# Side-chain replacements in a minibinder against ribosome-binding factor A

The target was ribosome-binding factor A from Bacillota.

Target sequence: MAVRQHRVASIIKKDISEIIQFDLKDPNVGFCTITDVEVTNDYSYAKIYVSFIGKYERKQAGLKALNHAKGYIRSQLGSKLSMRKVPELIFVLDDSIEKGQLIDSIISQTKQ

Starting binder sequence: GLQELLRAILRNVDASRFDGALRAIEEAMRLVRNEPDLALMFGYLKPYVRMLKREYESGSPSARGTRAYLRGLIKEAMEIVREWLEANQ

The two are predicted to dock like this:
Amino acid sequence: MAVRQHRVASIIKKDISEIIQFDLKDPNVGFCTITDVEVTNDYSYAKIYVSFIGKYERKQAGLKALNHAKGYIRSQLGSKLSMRKVPELIFVLDDSIEKGQLIDSIISQTKQ
Amino acid sequence: GLQELLRAILRNVDASRFDGALRAIEEAMRLVRNEPDLALMFGYLKPYVRMLKREYESGSPSARGTRAYLRGLIKEAMEIVREWLEANQ
Repeated sequence: MAVRQHRVASIIKKDISEIIQFDLKDPNVGFCTITDVEVTNDYSYAKIYVSFIGKYERKQAGLKALNHAKGYIRSQLGSKLSMRKVPELIFVLDDSIEKGQLIDSIISQTKQ
Repeated sequence: GLQELLRAILRNVDASRFDGALRAIEEAMRLVRNEPDLALMFGYLKPYVRMLKREYESGSPSARGTRAYLRGLIKEAMEIVREWLEANQ
């Protein structure tokens, strides 16, 4: 695994979080957190994992709002990155928090 | 209850009584301390109230946008709490 890719992914995670918080400020996104970022080896694409508070319908509305603003978010990212190439953004729901809670519940039932 | 606290948060934000809004948020967080998603939701509001307070007190033109954003988040929180109460009552 390339150390450079991990550093770039970490920078993108921070920058995207700031753009959503300070620049976009779209309440239709709702209560969301960027949980992880993965970039391709050539930096053409960045997969942005997002977690939302609420029911499935609310999560889908938040994801739709992010996708609607995708061009704007990518433009703001380009202004923050020192890289010449700005990746295309792919927003993906991350339900790992719910999975972790489910795993904890199963462990509780099976152990004590 | 929680709906009254959310209304209080909104009223305090609209009246620029930001310390009152923060106190109402803290009270709401105490009421939902055993509900992680709700506690996280109320905690999410605090930095935006502090940001709006700073912008408002300095006369920043950004205050208008921050207030509109925060009001939208508070209204979203009202919907989430209403759904939670219906599911648990």

All structures were computed, so every effect on binding should be read as a prediction rather than a measurement.

## 1. Y44L+E79Q

Against the target, the Y44L+E79Q design was predicted to perform on par with the starting binder, which was retained. On binder helix 3, leucine rested against target F31 as tyrosine had, suggesting that this contact did not require a ring. On helix 4, E79 had only grazed target R58, and glutamine made no lasting contact.

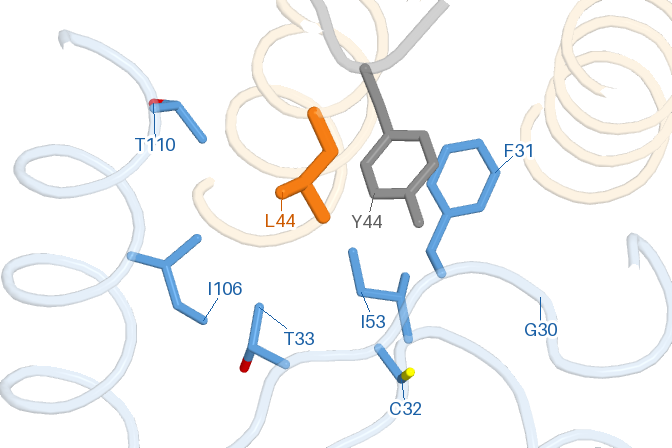
Y44L with target F31, C32, T33 and I53, showing the old side chain in gray, the new one in orange and target residues in blue. Here and below, any dashes link polar atoms that lie close in one sampled model; the text counts only contacts that most of the models share.

## 2. Y48R

As far as modelled binding went, Y48R was beneficial, and it was carried forward. Tyrosine on helix 3 had leaned against target Q21. Arginine kept that contact and added a hydrogen bond to the Q21 backbone, probably helped by its long, flexible reach. Elsewhere, binder D37 met target I53, and binder E55 formed a salt bridge with target K25.

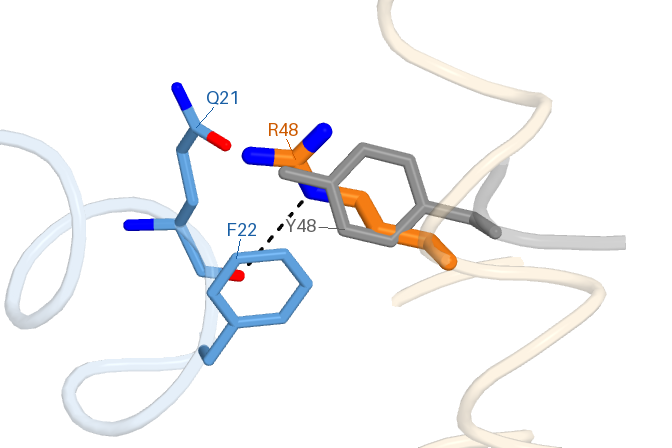
Y48R beside target Q21 and F22.

## 3. M51F

M51F — predicted call: no difference from the best design so far. Both side chains lay against target F22 from helix 3, and an aromatic ring apparently offered no advantage over flexible, nonpolar methionine. M51 was kept.

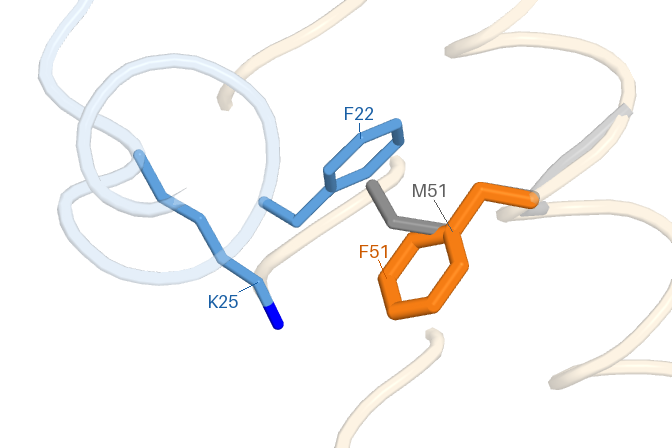
M51F with target F22 and K25.

## 4. Y69Q

The computed annotation for Y69Q was affinity-reducing, and tyrosine stayed. From helix 4, Y69 had spanned target loop residues K25, D26 and P27, whereas glutamine reached only K25. The broad ring probably covered this loop better than a slender polar side chain could.

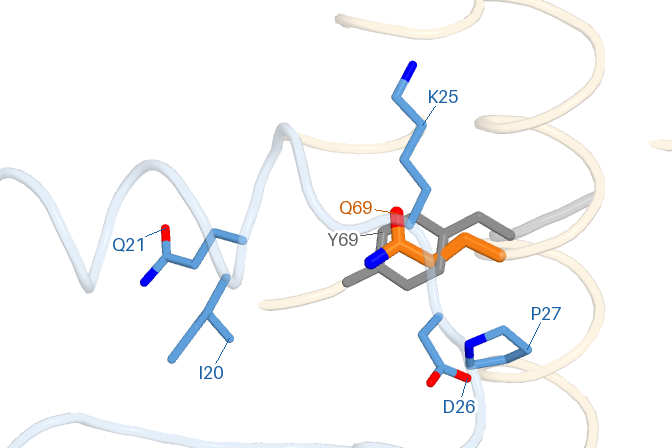
Y69Q near target K25, D26 and P27.

## 5. L40I+A77G

The L40I+A77G design was predicted to perform on par with the best design so far and was not adopted. On helix 3, isoleucine kept leucine's contact with target I53 and also reached L102, I103 and I106. On helix 4, glycine largely gave up alanine's contact with target F31. A gain and a loss may have cancelled, but neither replacement was tested alone.

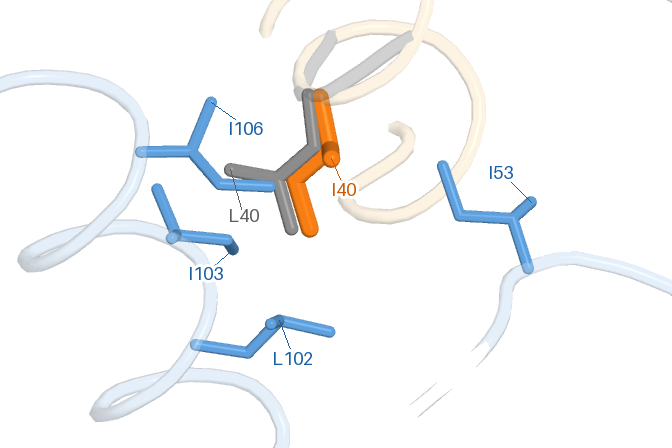
L40I with target I53, L102, I103 and I106, the old binder superimposed on the new pose.

## 6. E83F

For predicted binding, E83F was detrimental, and it was set aside. Glutamate on helix 4 had lain against target K55 and formed a salt bridge with target R58. Phenylalanine merely brushed K55, and binder I80 also lost contact with R58. Removing the charge pair at this basic patch was a likely cause.

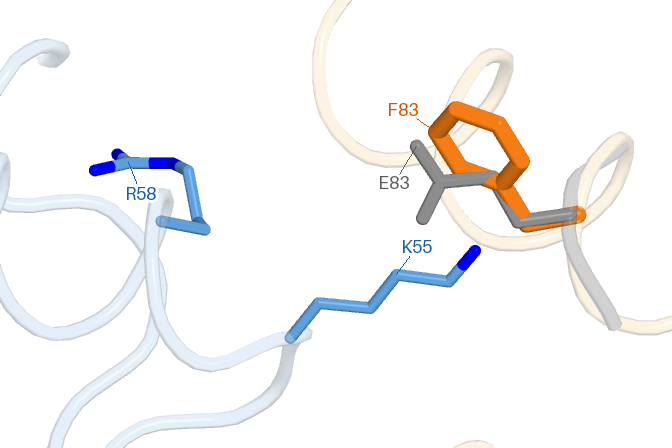
E83F beside target K55 and R58.

## 7. L73F

L73F — predicted call: far worse, so leucine remained. From helix 4, L73 had nestled against target P27, G30 and F31. The new design could not be placed reliably on the target, leaving its contacts unknown. The rigid ring may have been too bulky for this site.

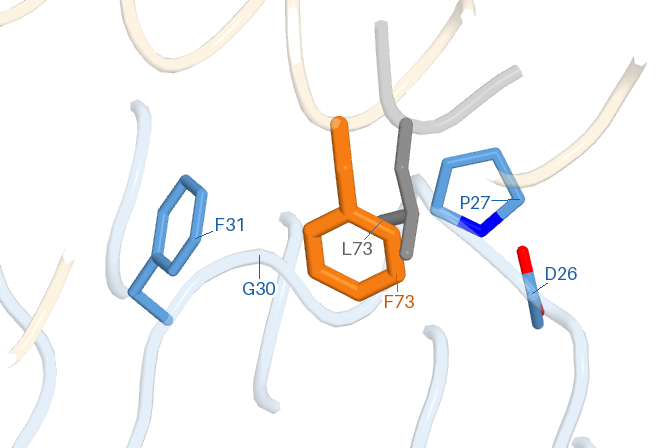
L73F with target D26, P27, G30 and F31.

## 8. R48F+E55Y

The computed annotation for R48F+E55Y was strongly affinity-reducing, and both helix 3 replacements were dropped. Phenylalanine touched target Q21 and F22 but could not supply arginine's hydrogen bond to the Q21 backbone. Tyrosine gave up glutamate's salt bridge with target K25 and found no stable partner. Either loss may have contributed.

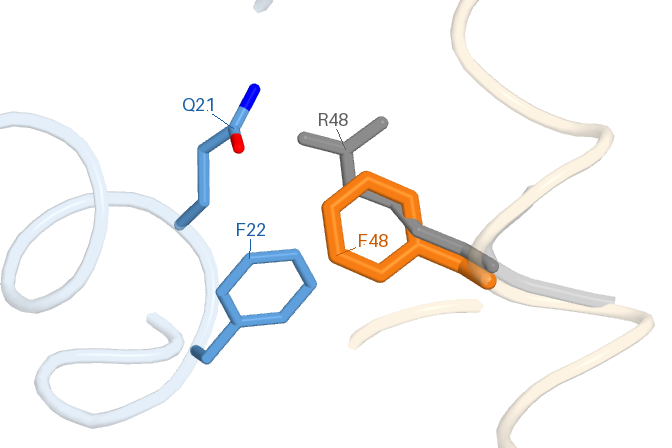
R48F with target Q21 and F22, the old binder superimposed on the new pose.

## 9. Y44F

Against the target, Y44F was predicted to perform about as well as the best design so far, which stayed unchanged. Phenylalanine preserved the contact with target F31 and added C32, while binder R48 lost its hydrogen bond to target Q21. The tyrosine hydroxyl appeared dispensable overall.

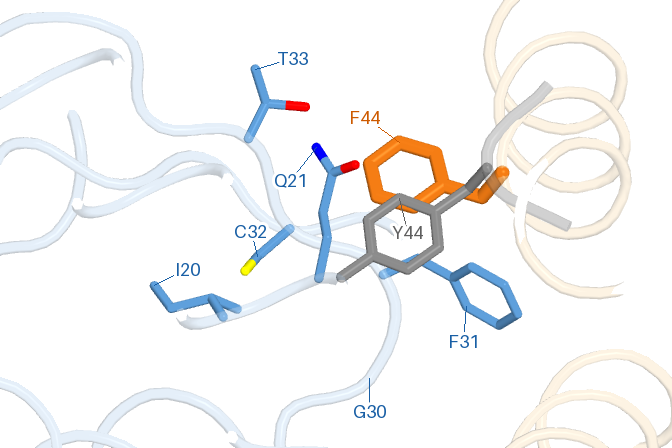
Y44F near target Q21, F31 and C32.

## 10. E76V

As far as modelled binding went, E76V was beneficial, and it joined Y48R in the best design so far. Valine on helix 4 kept glutamate's contacts with target F31 and R58, without the salt bridge to R58. The bridges from binder E55 to target K25 and from binder E83 to target R58 also disappeared. The contacts alone did not explain the gain, although a compact nonpolar residue may have suited the edge of F31 better than a charged one.

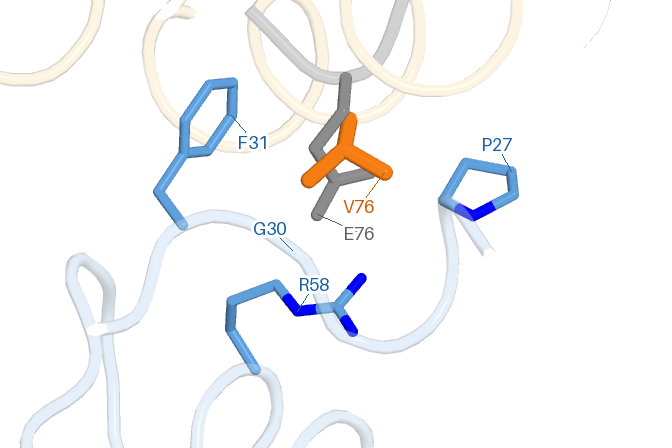
E76V with target P27, G30, F31 and R58.

## 11. S62K

S62K — predicted call: no difference, and serine was retained. Both residues only skimmed target K25 from helix 4, suggesting a position too peripheral for the added charge to matter.

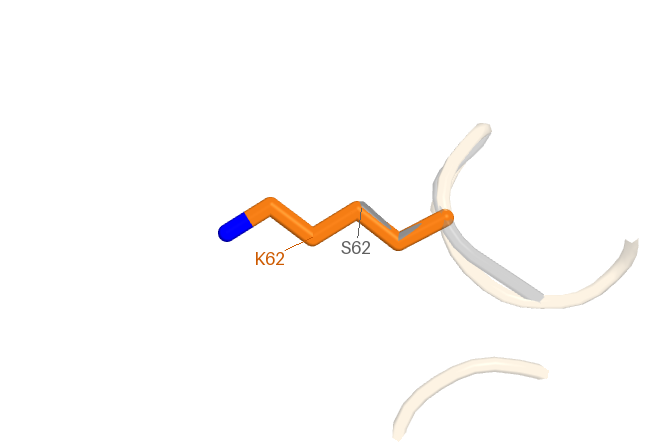
S62K, with the old binder superimposed on the new pose and no target residue near enough to draw.

## 12. E83Y

The computed annotation for E83Y was affinity-neutral, and it was not kept. Tyrosine lay against target K55 as glutamate had, and binder Y44 gained contact with target I53. Unlike in design 6, E83 had no salt bridge left to lose, which may explain why an aromatic residue was tolerated here.

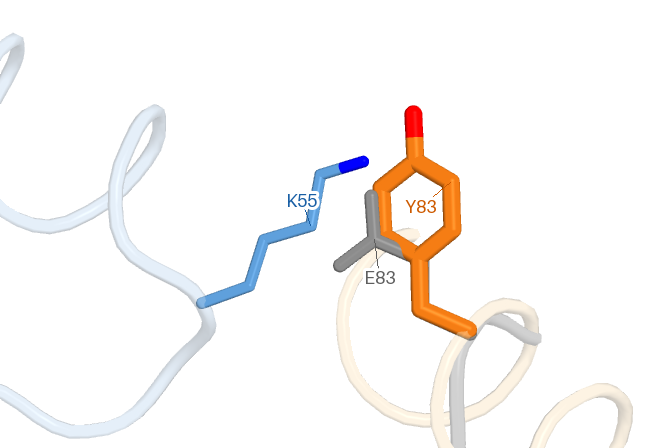
E83Y with target K55, the old binder superimposed on the new pose.

## 13. Y44M+E83D

The Y44M+E83D design was predicted to perform far better than the best design so far, and both replacements were carried forward. Methionine maintained the contact with target F31, and aspartate the one with target K55. New contacts arose elsewhere: binder M41 met target I53, binder P47 met target F22, and binder E55 regained its salt bridge with target K25. Helix 3 may have settled more snugly, but neither replacement could be credited alone.

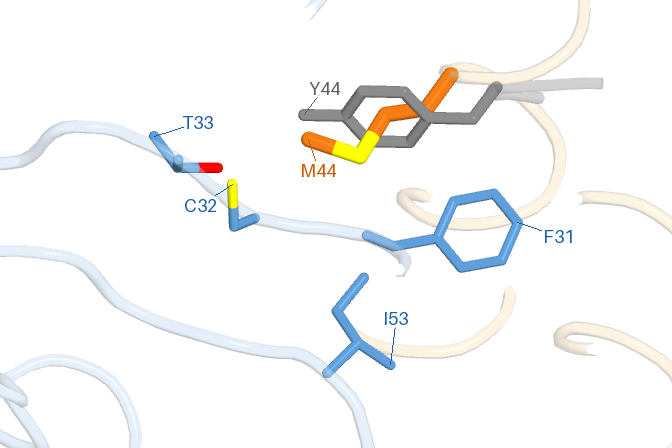
Y44M with target F31, C32, T33 and I53.

## 14. A77L

For predicted binding, A77L was detrimental, and alanine stayed. Leucine still touched target F31, but binder I80 no longer did, while binder D37 gained contact with target I53. The larger side chain may have wedged I80 away from the ring.

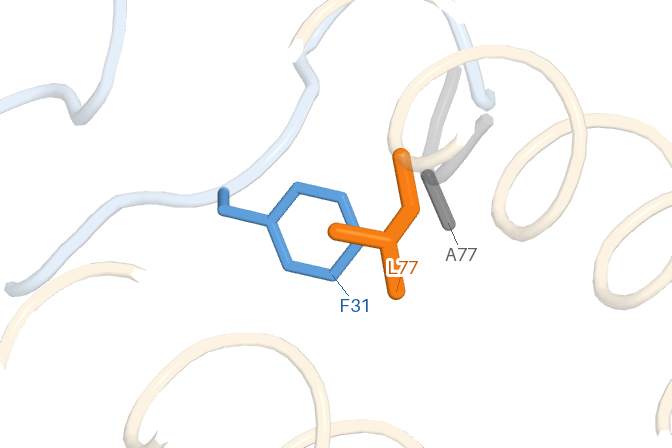
A77L beside target F31.

## 15. L45K+D83L

L45K+D83L — predicted call: far worse, and neither replacement was kept. L45 on helix 3 had rested against target F31, and D83 against target K55, but the new design gave no dependable binding arrangement. Placing a charge beside the F31 ring was a plausible cause, though the change at position 83 may also have contributed.

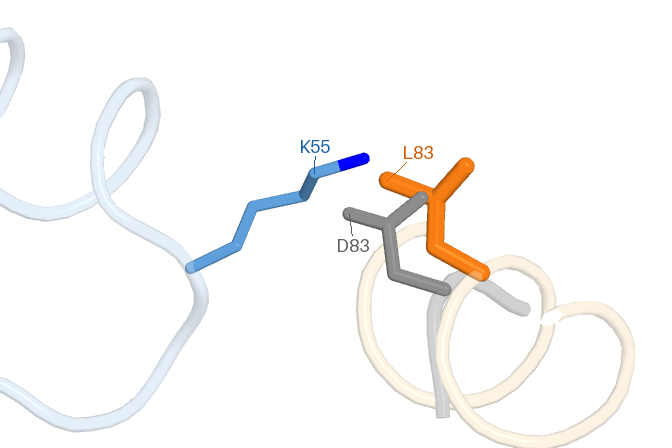
D83L with target K55, the variant superimposed on the earlier design's pose.

## 16. D37Y

The computed annotation for D37Y was affinity-neutral, and aspartate remained. This helix 3 position traded a hydrogen bond to target Q101 for contacts with target I53 and I97. Binder P36 and L40 also reached target I103 and I106, respectively. The added nonpolar contact may have offset the lost bond.

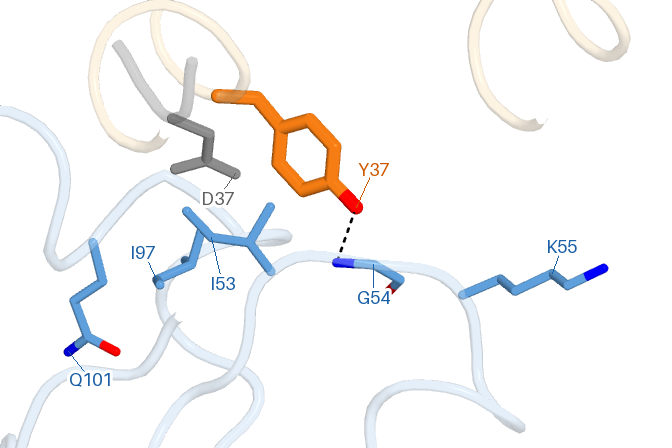
D37Y near target I53, I97 and Q101.

## Final design and target preferences

The best design overall was design 13, carrying Y44M+Y48R+E76V+E83D. It was predicted to bind far better than the starting binder, and its interface was modelled with confidence.

Final binder sequence: GLQELLRAILRNVDASRFDGALRAIEEAMRLVRNEPDLALMFGMLKPRVRMLKREYESGSPSARGTRAYLRGLIKVAMEIVRDWLEANQ

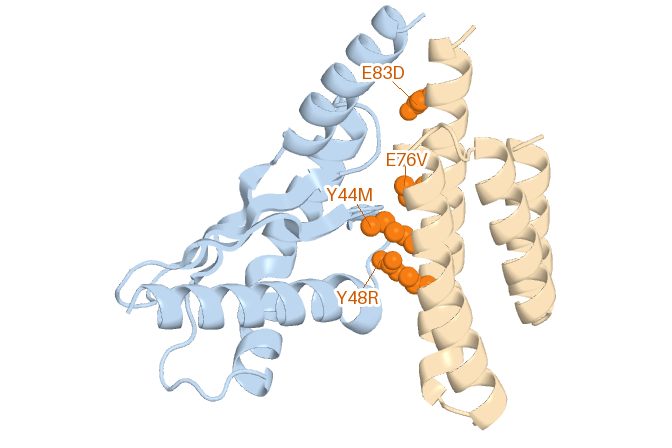
The whole final complex, with the target in pale blue, the binder in pale orange and side chains differing from the start as orange spheres.

The predictions favored a close-fitting nonpolar surface around target F31, built from binder M41, M44, L45, L73, V76, A77 and I80. Position 44 accepted several hydrophobic residues, position 76 did better with valine than glutamate, and position 77 appeared to need a small side chain.

Around that center, the models favored tyrosine at binder position 69 across the target K25–P27 loop, arginine at 48 for the target Q21 backbone, and methionine or phenylalanine at 51 against target F22. Acidic residues at binder positions 55 and 83 seemed to suit target K25 and K55, although tyrosine was tolerated at 83 once its salt bridge was gone.

The predictions argued against extra bulk at binder positions 73 and 77, and against exchanging the ring at 69 for glutamine. On the evidence of paired replacements only, they also disfavored lysine at 45 with leucine at 83, and aromatic residues in place of both R48 and E55.